# Mutating a nanobody against YceD

The target was the large ribosomal RNA subunit accumulation protein YceD from Oxalobacteraceae, or possibly one domain of it.

Target sequence: MSNTIVDAFAFCRVGDQRDGVTPVAGLARLAAEAAMPDGEIRWSFHGGRHPKGYPQLSMAVEGEVSLVCQRCLLPFSYAFATQSLLLLANDETEADATEEALDDESIDVIVGSAALDLLQLAEDEALLAIPLSPRHPQCPGGAAIPAPEKPDSPFAVLHKLKK

Starting nanobody (both chains numbered sequentially): QVQLQESGGGLVQAGGSLRLSCAASGSTFLLVATGWYRQAPGKEREFVAGILILGRTEYADSVKGRFTISRDNDTVYLQMNSLKPEDTAVYYCAAAENVATGATDQTAYWGQGTQVTVSS

A model of the two together, with the target as the first chain:
Amino acid sequence: MSNTIVDAFAFCRVGDQRDGVTPVAGLARLAAEAAMPDGEIRWSFHGGRHPKGYPQLSMAVEGEVSLVCQRCLLPFSYAFATQSLLLLANDETEADATEEALDDESIDVIVGSAALDLLQLAEDEALLAIPLSPRHPQCPGGAAIPAPEKPDSPFAVLHKLKK
Amino acid sequence: QVQLQESGGGLVQAGGSLRLSCAASGSTFLLVATGWYRQAPGKEREFVAGILILGRTEYADSVKGRFTISRDNDTVYLQMNSLKPEDTAVYYCAAAENVATGATDQTAYWGQGTQVTVSS
């Protein structure tokens, strides 16, 4: 996976981009949370610069993971999509100062590295997207479901908003 | 704040095609999902098609094979082929930040809607 290890500051300085599709089975920590070794995550990184001048890394992660429902104990497909902004700092002291100066919970600050593991960052984001107590939106009501279901639509909540 | 602007609606004969556009502007950097919904007179609004930031798509069964959703930067398109009179509705664009299966508290935005009328 050497093509997913980058010099973080150089990546941001040149405005580099890296993207991929990684099976859940190929991500040890995410696979350990999964009910089955199926599913995949898609991820994309774009390096750049925040308007205040900080090196900036944009991360998008979209995935599908089999999870065990904590209500009925049957597996279900969990789908998610996130986008995050990460700023680079030279060390932890600078990272803390930058977080205080920004006062924006939508932006994280990380310590940059000459060998930043983009795949590990994408896996971290996917792990954070998993709820502590995953559950079906609607459990199957006791009927046996012999085949894996498609995930319930992540678009379902949009249909009720009027404004 | 995010604004969504639909365009491309109109009158078309059955069997024809239309292409709807949804342009997003404002603070769009956290949007991860954009979808199309429609509402016919006297009916509830229903999901038509959606696309996630990295390309996953989803379609209502009634439009699979006839409609294609795609995205180019901050603009989402709905190509509507083989149109039927029952496709007549106001089509709304919606977009959301951070989506997940079963999520109940997403920030979402809606457009004003564009009329699609399919004559027999």

All structures and effects on binding were computed from predictions of the interface, not measured.

## Trial 1: A96L

A96L yielded a binder predicted to grip the target more firmly than the starting nanobody. In CDR3, alanine had only grazed target L158, whereas leucine packed against both L158 and L161. The pose shifted, bringing binder A33, Y37 and F47 onto the same helical patch. The larger side chain probably helped bury this hydrophobic surface. The variant became the parent sequence.

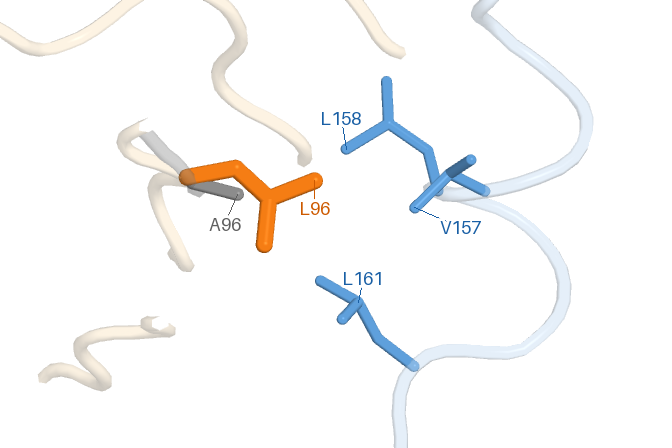
A96L beside target V157, L158 and L161, with the old side chain gray, the new one orange and the target residues blue. The close-ups each come from a single predicted structure, whose polar contacts are dashed; the discussion ignores those that don't recur across predictions.

## Trial 2: T101S

For the T101S variant, predicted affinity declined. Serine kept this CDR3 position's hydrogen bonds to the backbone of target A79 and its packing on Y78, but lost contact with P137. Threonine's extra methyl group may have improved the fit or steadied the strand-like backbone. The parent sequence was retained.

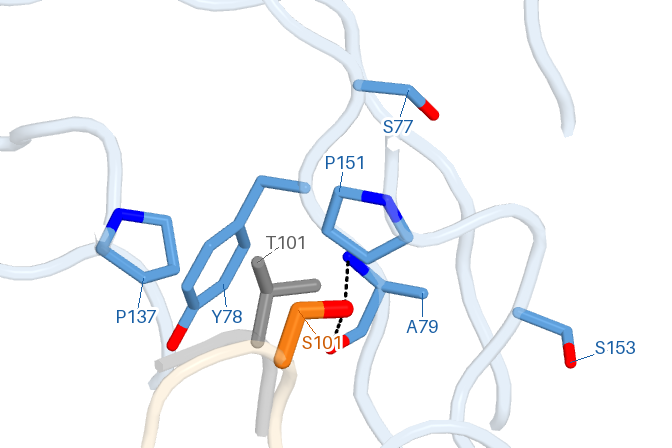
T101S with target Y78, A79, P137 and nearby residues.

## Trial 3: L52E

Under L52E, the modelled interface became much weaker, and no reliable pose emerged. The CDR2 leucine had rested against target E62, P154 and F155. Glutamate would put a negative charge beside two nonpolar rings and another acid, a likely reason for the loss. The mutation was discarded.

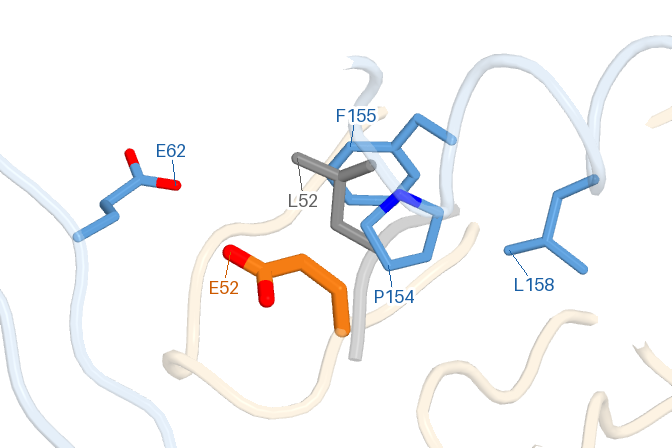
L52E with target E62, P154, F155 and L158.

## Trial 4: A33L and A100F

Together, A33L and A100F gave a binder expected to hold the target more firmly than the parent sequence. In CDR1, L33 added target F155 to alanine's contact with L158. In CDR3, F100 packed on target F80, T82 and A129, where alanine had made only glancing contacts. Both mutations plausibly buried more nonpolar surface, though their contributions could not be separated. Both entered the parent sequence.

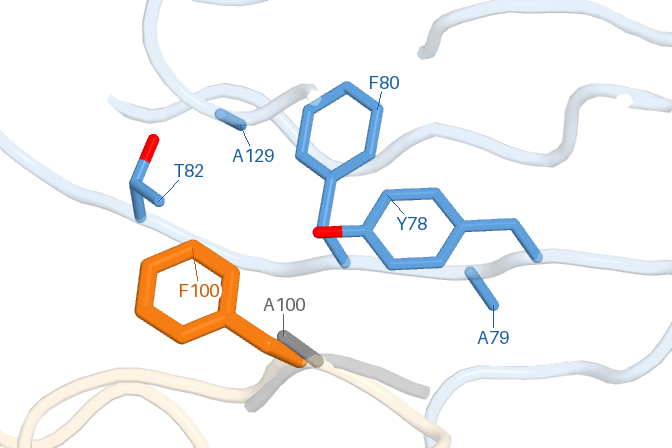
A100F with target Y78, A79, F80, T82 and A129.

## Trial 5: V32W and I51N

With V32W and I51N, predicted affinity fell sharply, and the binder could not be placed with confidence. V32 in CDR1 had lain against target strand residues A81, T82 and Q83, while I51 in CDR2 had only brushed target F155. Tryptophan may have crowded the strand, or asparagine may have unsettled CDR2. Neither was kept.

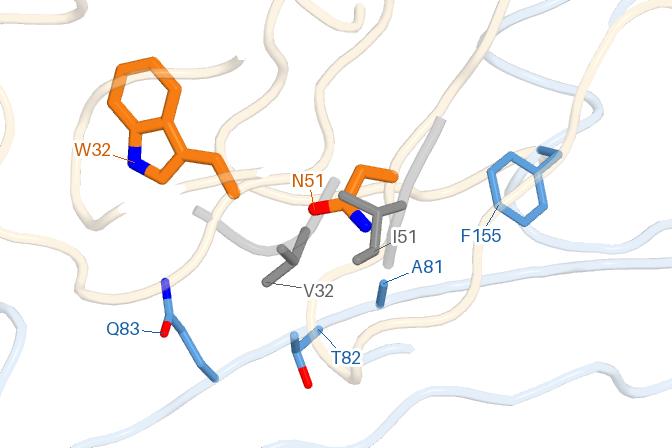
V32W and I51N with target A81, T82, Q83 and F155.

## Trial 6: F100S and T101Y

F100S and T101Y left the computed interface far weaker. S100 hydrogen-bonded to target Y78 but gave up the packing on F80, T82 and A129. Y101 reached target F76, P137 and D152 and kept the backbone pairing with A79, but lost threonine's additional hydrogen bond there. The new contacts apparently did not repay these losses, and the parent sequence stood.

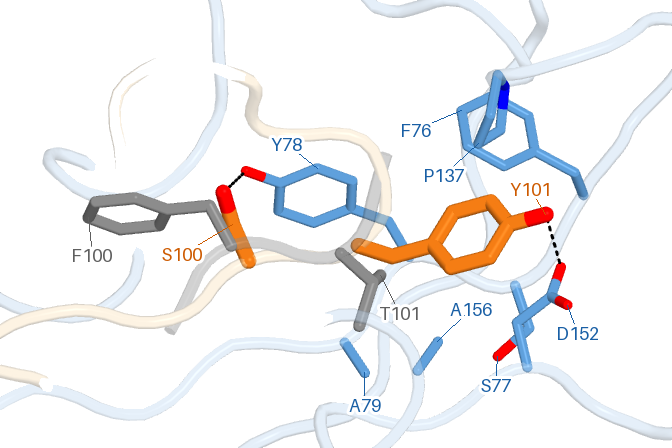
T101Y and F100S with target F76, Y78, A79, P137, D152 and nearby residues.

## Trial 7: V32Y and T101H

The combination of V32Y and T101H was predicted to grip far less firmly than the parent sequence, with no dependable pose. Both mutations put rings where compact, branched side chains had met the target strand, V32 at A81 to Q83 and T101 at A79. Crowding at either site could have been responsible. The pair was dropped.

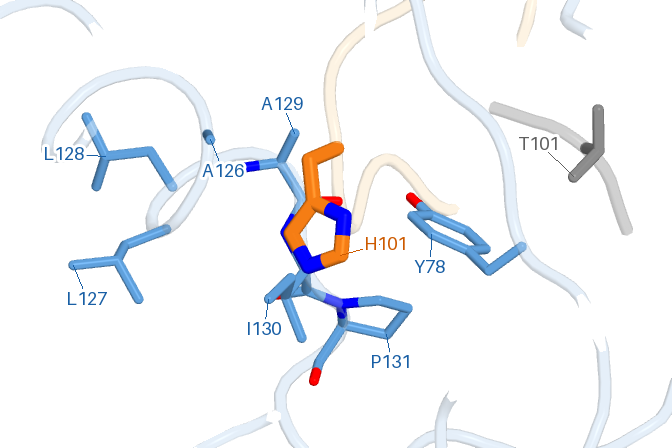
T101H, with the variant laid onto the parent's pose, near target Y78 and A126 to P131.

## Trial 8: L31I and L96Q

For the variant carrying L31I and L96Q, expected affinity decreased. Position 31 in CDR1 scarcely met target Q83 with either side chain. Q96, however, only skimmed target V157 and L161, where leucine had packed on L161. A polar amide on this hydrophobic patch seemed the likelier cause, consistent with trial 1. Neither mutation was carried forward.

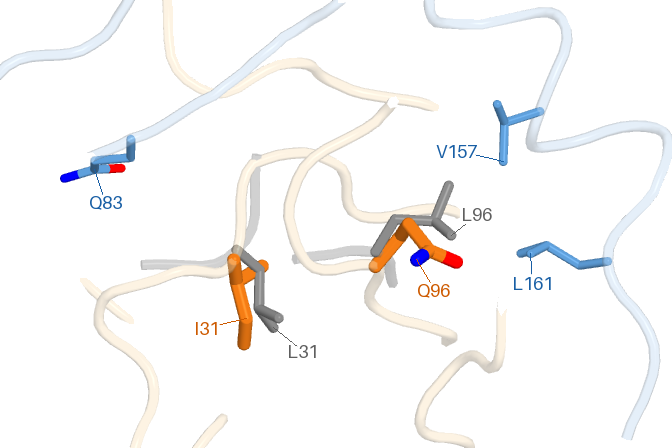
L96Q and L31I with target Q83, V157 and L161.

## Trial 9: I53Q and V99E

Under I53Q and V99E, the predicted interface weakened greatly. In CDR2, Q53 traded packing on target A60 for hydrogen bonds to the backbone of V61 and T82. In CDR3, E99 touched T82 but lost valine's backbone pairing with target A81 and its packing on A81, P154 and V157. Valine had bridged strand and helix, a role that probably suited a charged residue poorly. The parent sequence was unchanged.

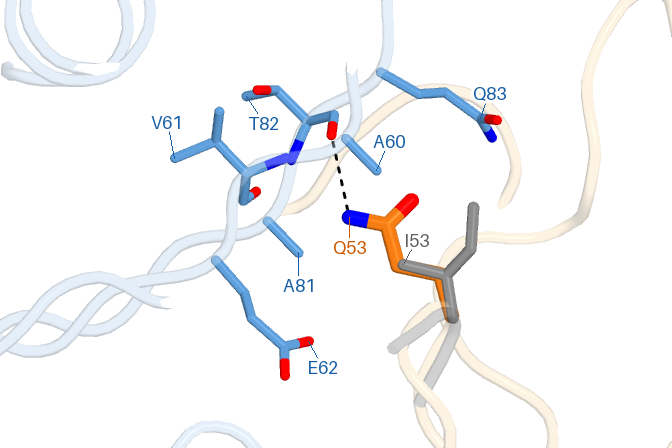
I53Q with target A60 to E62 and A81 to Q83.

## Trial 10: T101M and A108V

T101M with A108V produced a binder modelled to hold less firmly than the parent sequence. M101 added packing on target Y78 and D152 and remained paired with A79, but had no hydroxyl for the extra hydrogen bond, a possible cause of the decline. V108 in CDR3 contacted target L161, as alanine had. The variant was set aside.

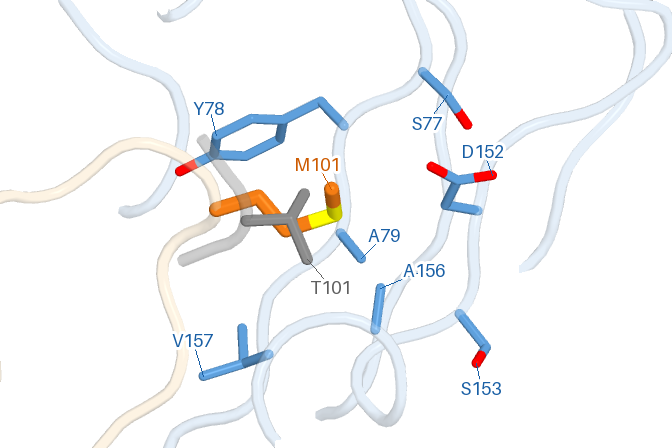
T101M with target Y78, A79, D152 and nearby residues.

## Trial 11: R56Q and F100Q

With R56Q and F100Q, computed affinity dropped steeply. R56 in CDR2 had formed salt bridges with target E62 and E64, despite lying near the positive R42. Glutamine hydrogen-bonded to R42 but lost both bridges. Q100 hydrogen-bonded to target Y78 and still touched F80, but left T82 and A129. Either loss could have mattered, and neither mutation was kept.

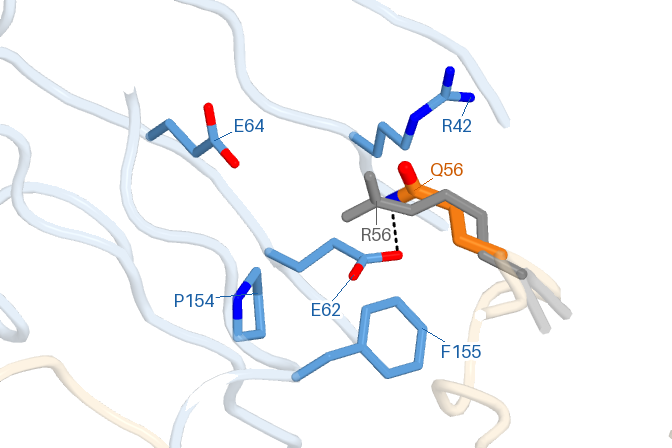
R56Q with target R42, E62, E64, P154 and F155.

## Trial 12: L54V and R56E

L54V and R56E made the predicted interface much weaker, leaving no credible pose. L54 in CDR2 had packed on target R42, W43, A60 and E62, a spread that the shorter valine might not span. E56 would face target E62 and E64 with a like charge, presumably replacing attraction with repulsion. The parent sequence remained.

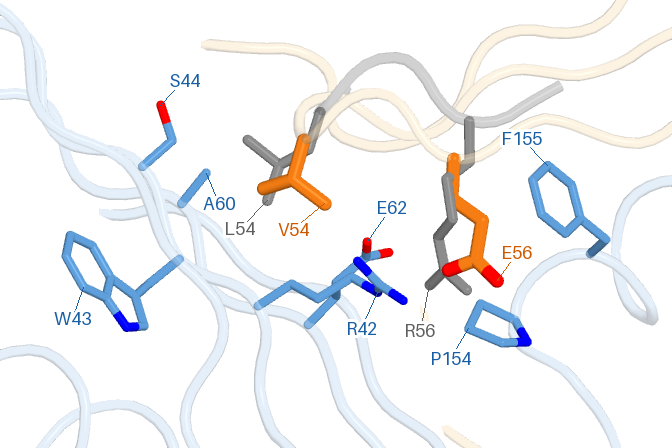
L54V and R56E with target R42, W43, A60, E62, F155 and nearby residues.

## Trial 13: L33V and E58K

L33V plus E58K yielded a far looser predicted grip than that of the parent sequence. V33 still packed on target L158 but no longer reached F155. In CDR2, K58 stayed against target F155 but lost glutamate's hydrogen bond to H159. Each mutation thus removed a contact with the helix, so either may have contributed. Both were discarded.

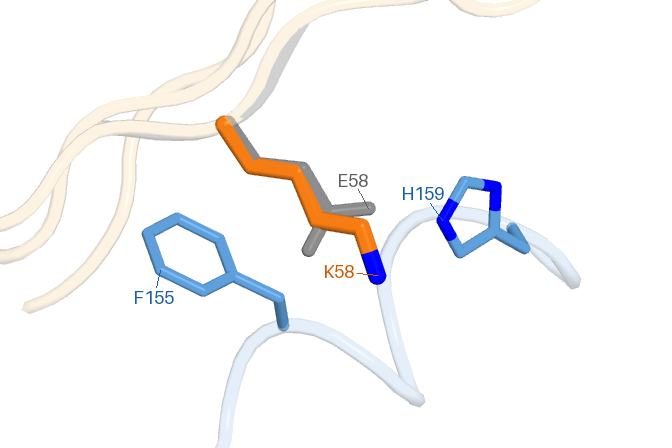
E58K with target F155 and H159.

## Trial 14: G35N and F100L

For the G35N and F100L variant, modelled affinity declined. N35 in CDR1 gained packing on target L158 and a hydrogen bond to the F155 backbone, while binder Y37 moved its hydrogen bonding from target L158 to H159. L100 made only light contact with target F80, T82 and A129. Leucine may have been too small to replace the ring, although the rearrangement at the helix offered another explanation. Neither was retained.

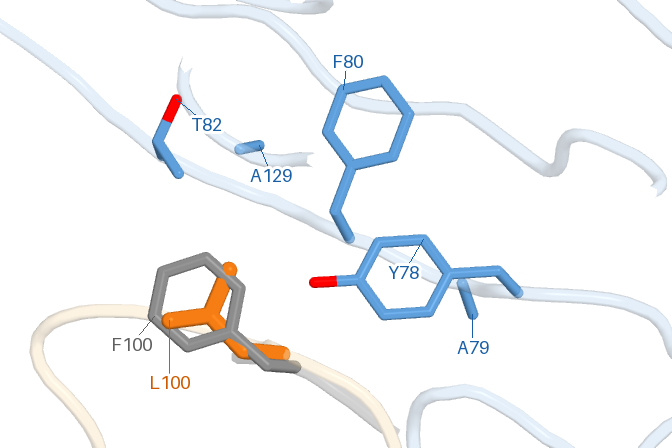
F100L with target Y78, A79, F80, T82 and A129.

## Trial 15: R56M

Under R56M alone, the computed interface became far weaker. Methionine kept the packing on target F155 but lost the contact with R42 and the salt bridges to E62 and E64. A long side chain was apparently not enough without the positive charge, in agreement with trials 11 and 12. The parent sequence kept R56.

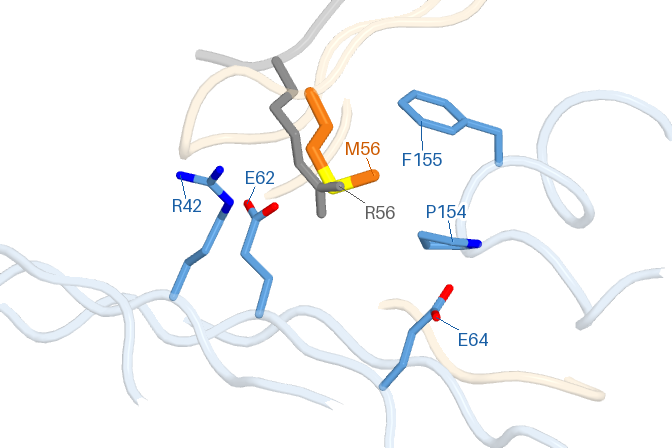
R56M with target R42, E62, E64, P154 and F155.

## Trial 16: L30R and A108V

L30R and A108V gave a binder predicted to grip more firmly than the parent sequence. In CDR1, L30 had offered a backbone hydrogen bond to target Q83, whereas R30 packed against and hydrogen-bonded to target S106 in a loop. V108 stayed on target L161. Binder L96 also gained contacts with target V157 and L158, and binder N98 bonded to the Q83 backbone. Arginine's reach may have helped, but neither mutation was tested alone. Both were carried forward.

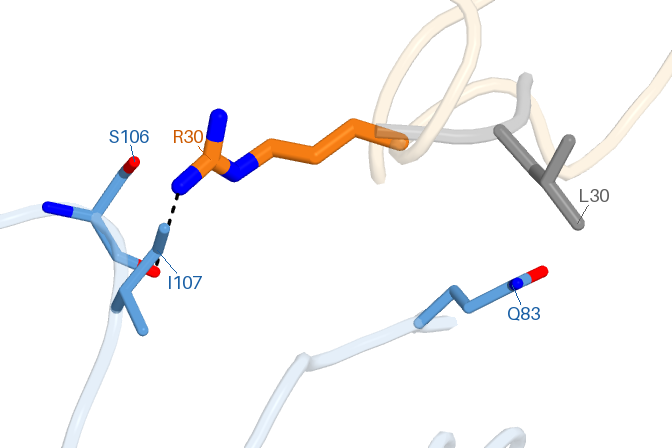
L30R with target Q83, S106 and I107.

## The final design

The best design carried L30R, A33L, A96L, A100F and A108V. It was predicted to bind far more strongly than the starting nanobody, with a confidently modelled interface.

Final sequence: QVQLQESGGGLVQAGGSLRLSCAASGSTFRLVLTGWYRQAPGKEREFVAGILILGRTEYADSVKGRFTISRDNDTVYLQMNSLKPEDTAVYYCAALENVFTGATDQTVYWGQGTQVTVSS

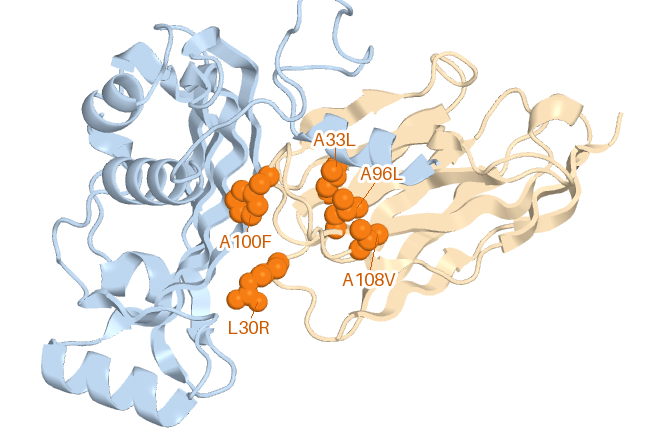
The final complex, with the target pale blue, the binder pale orange and side chains that differ from the start as orange spheres.

## What the predictions favored

On the target helix around F155, V157, L158 and L161, the predictions favored hydrophobic cover. Single mutations supported leucine at binder positions 52 and 96, and paired mutations were consistent with leucine at 33. Binder Y37 and E58 added hydrogen bonds.

Along the target strand from A79 to Q83, the preferred designs paired backbones through binder V99 and T101 and kept a compact V32. Threonine at 101 outperformed serine, and the aromatic F100 fitted against target F80, T82 and A129.

Target E62 and E64 called for a positive side chain, supplied by binder R56, with binder L54 packed nearby. At the edge, binder R30 reaching target S106 was a less certain benefit.

The clearest changes to avoid were an acid at binder position 52 and loss of the charge at 56. Rings at 32 or 101, polar residues at 96, 99 or 100, and shorter side chains at 33 or 54 also accompanied weaker predicted binding, though only in paired mutations.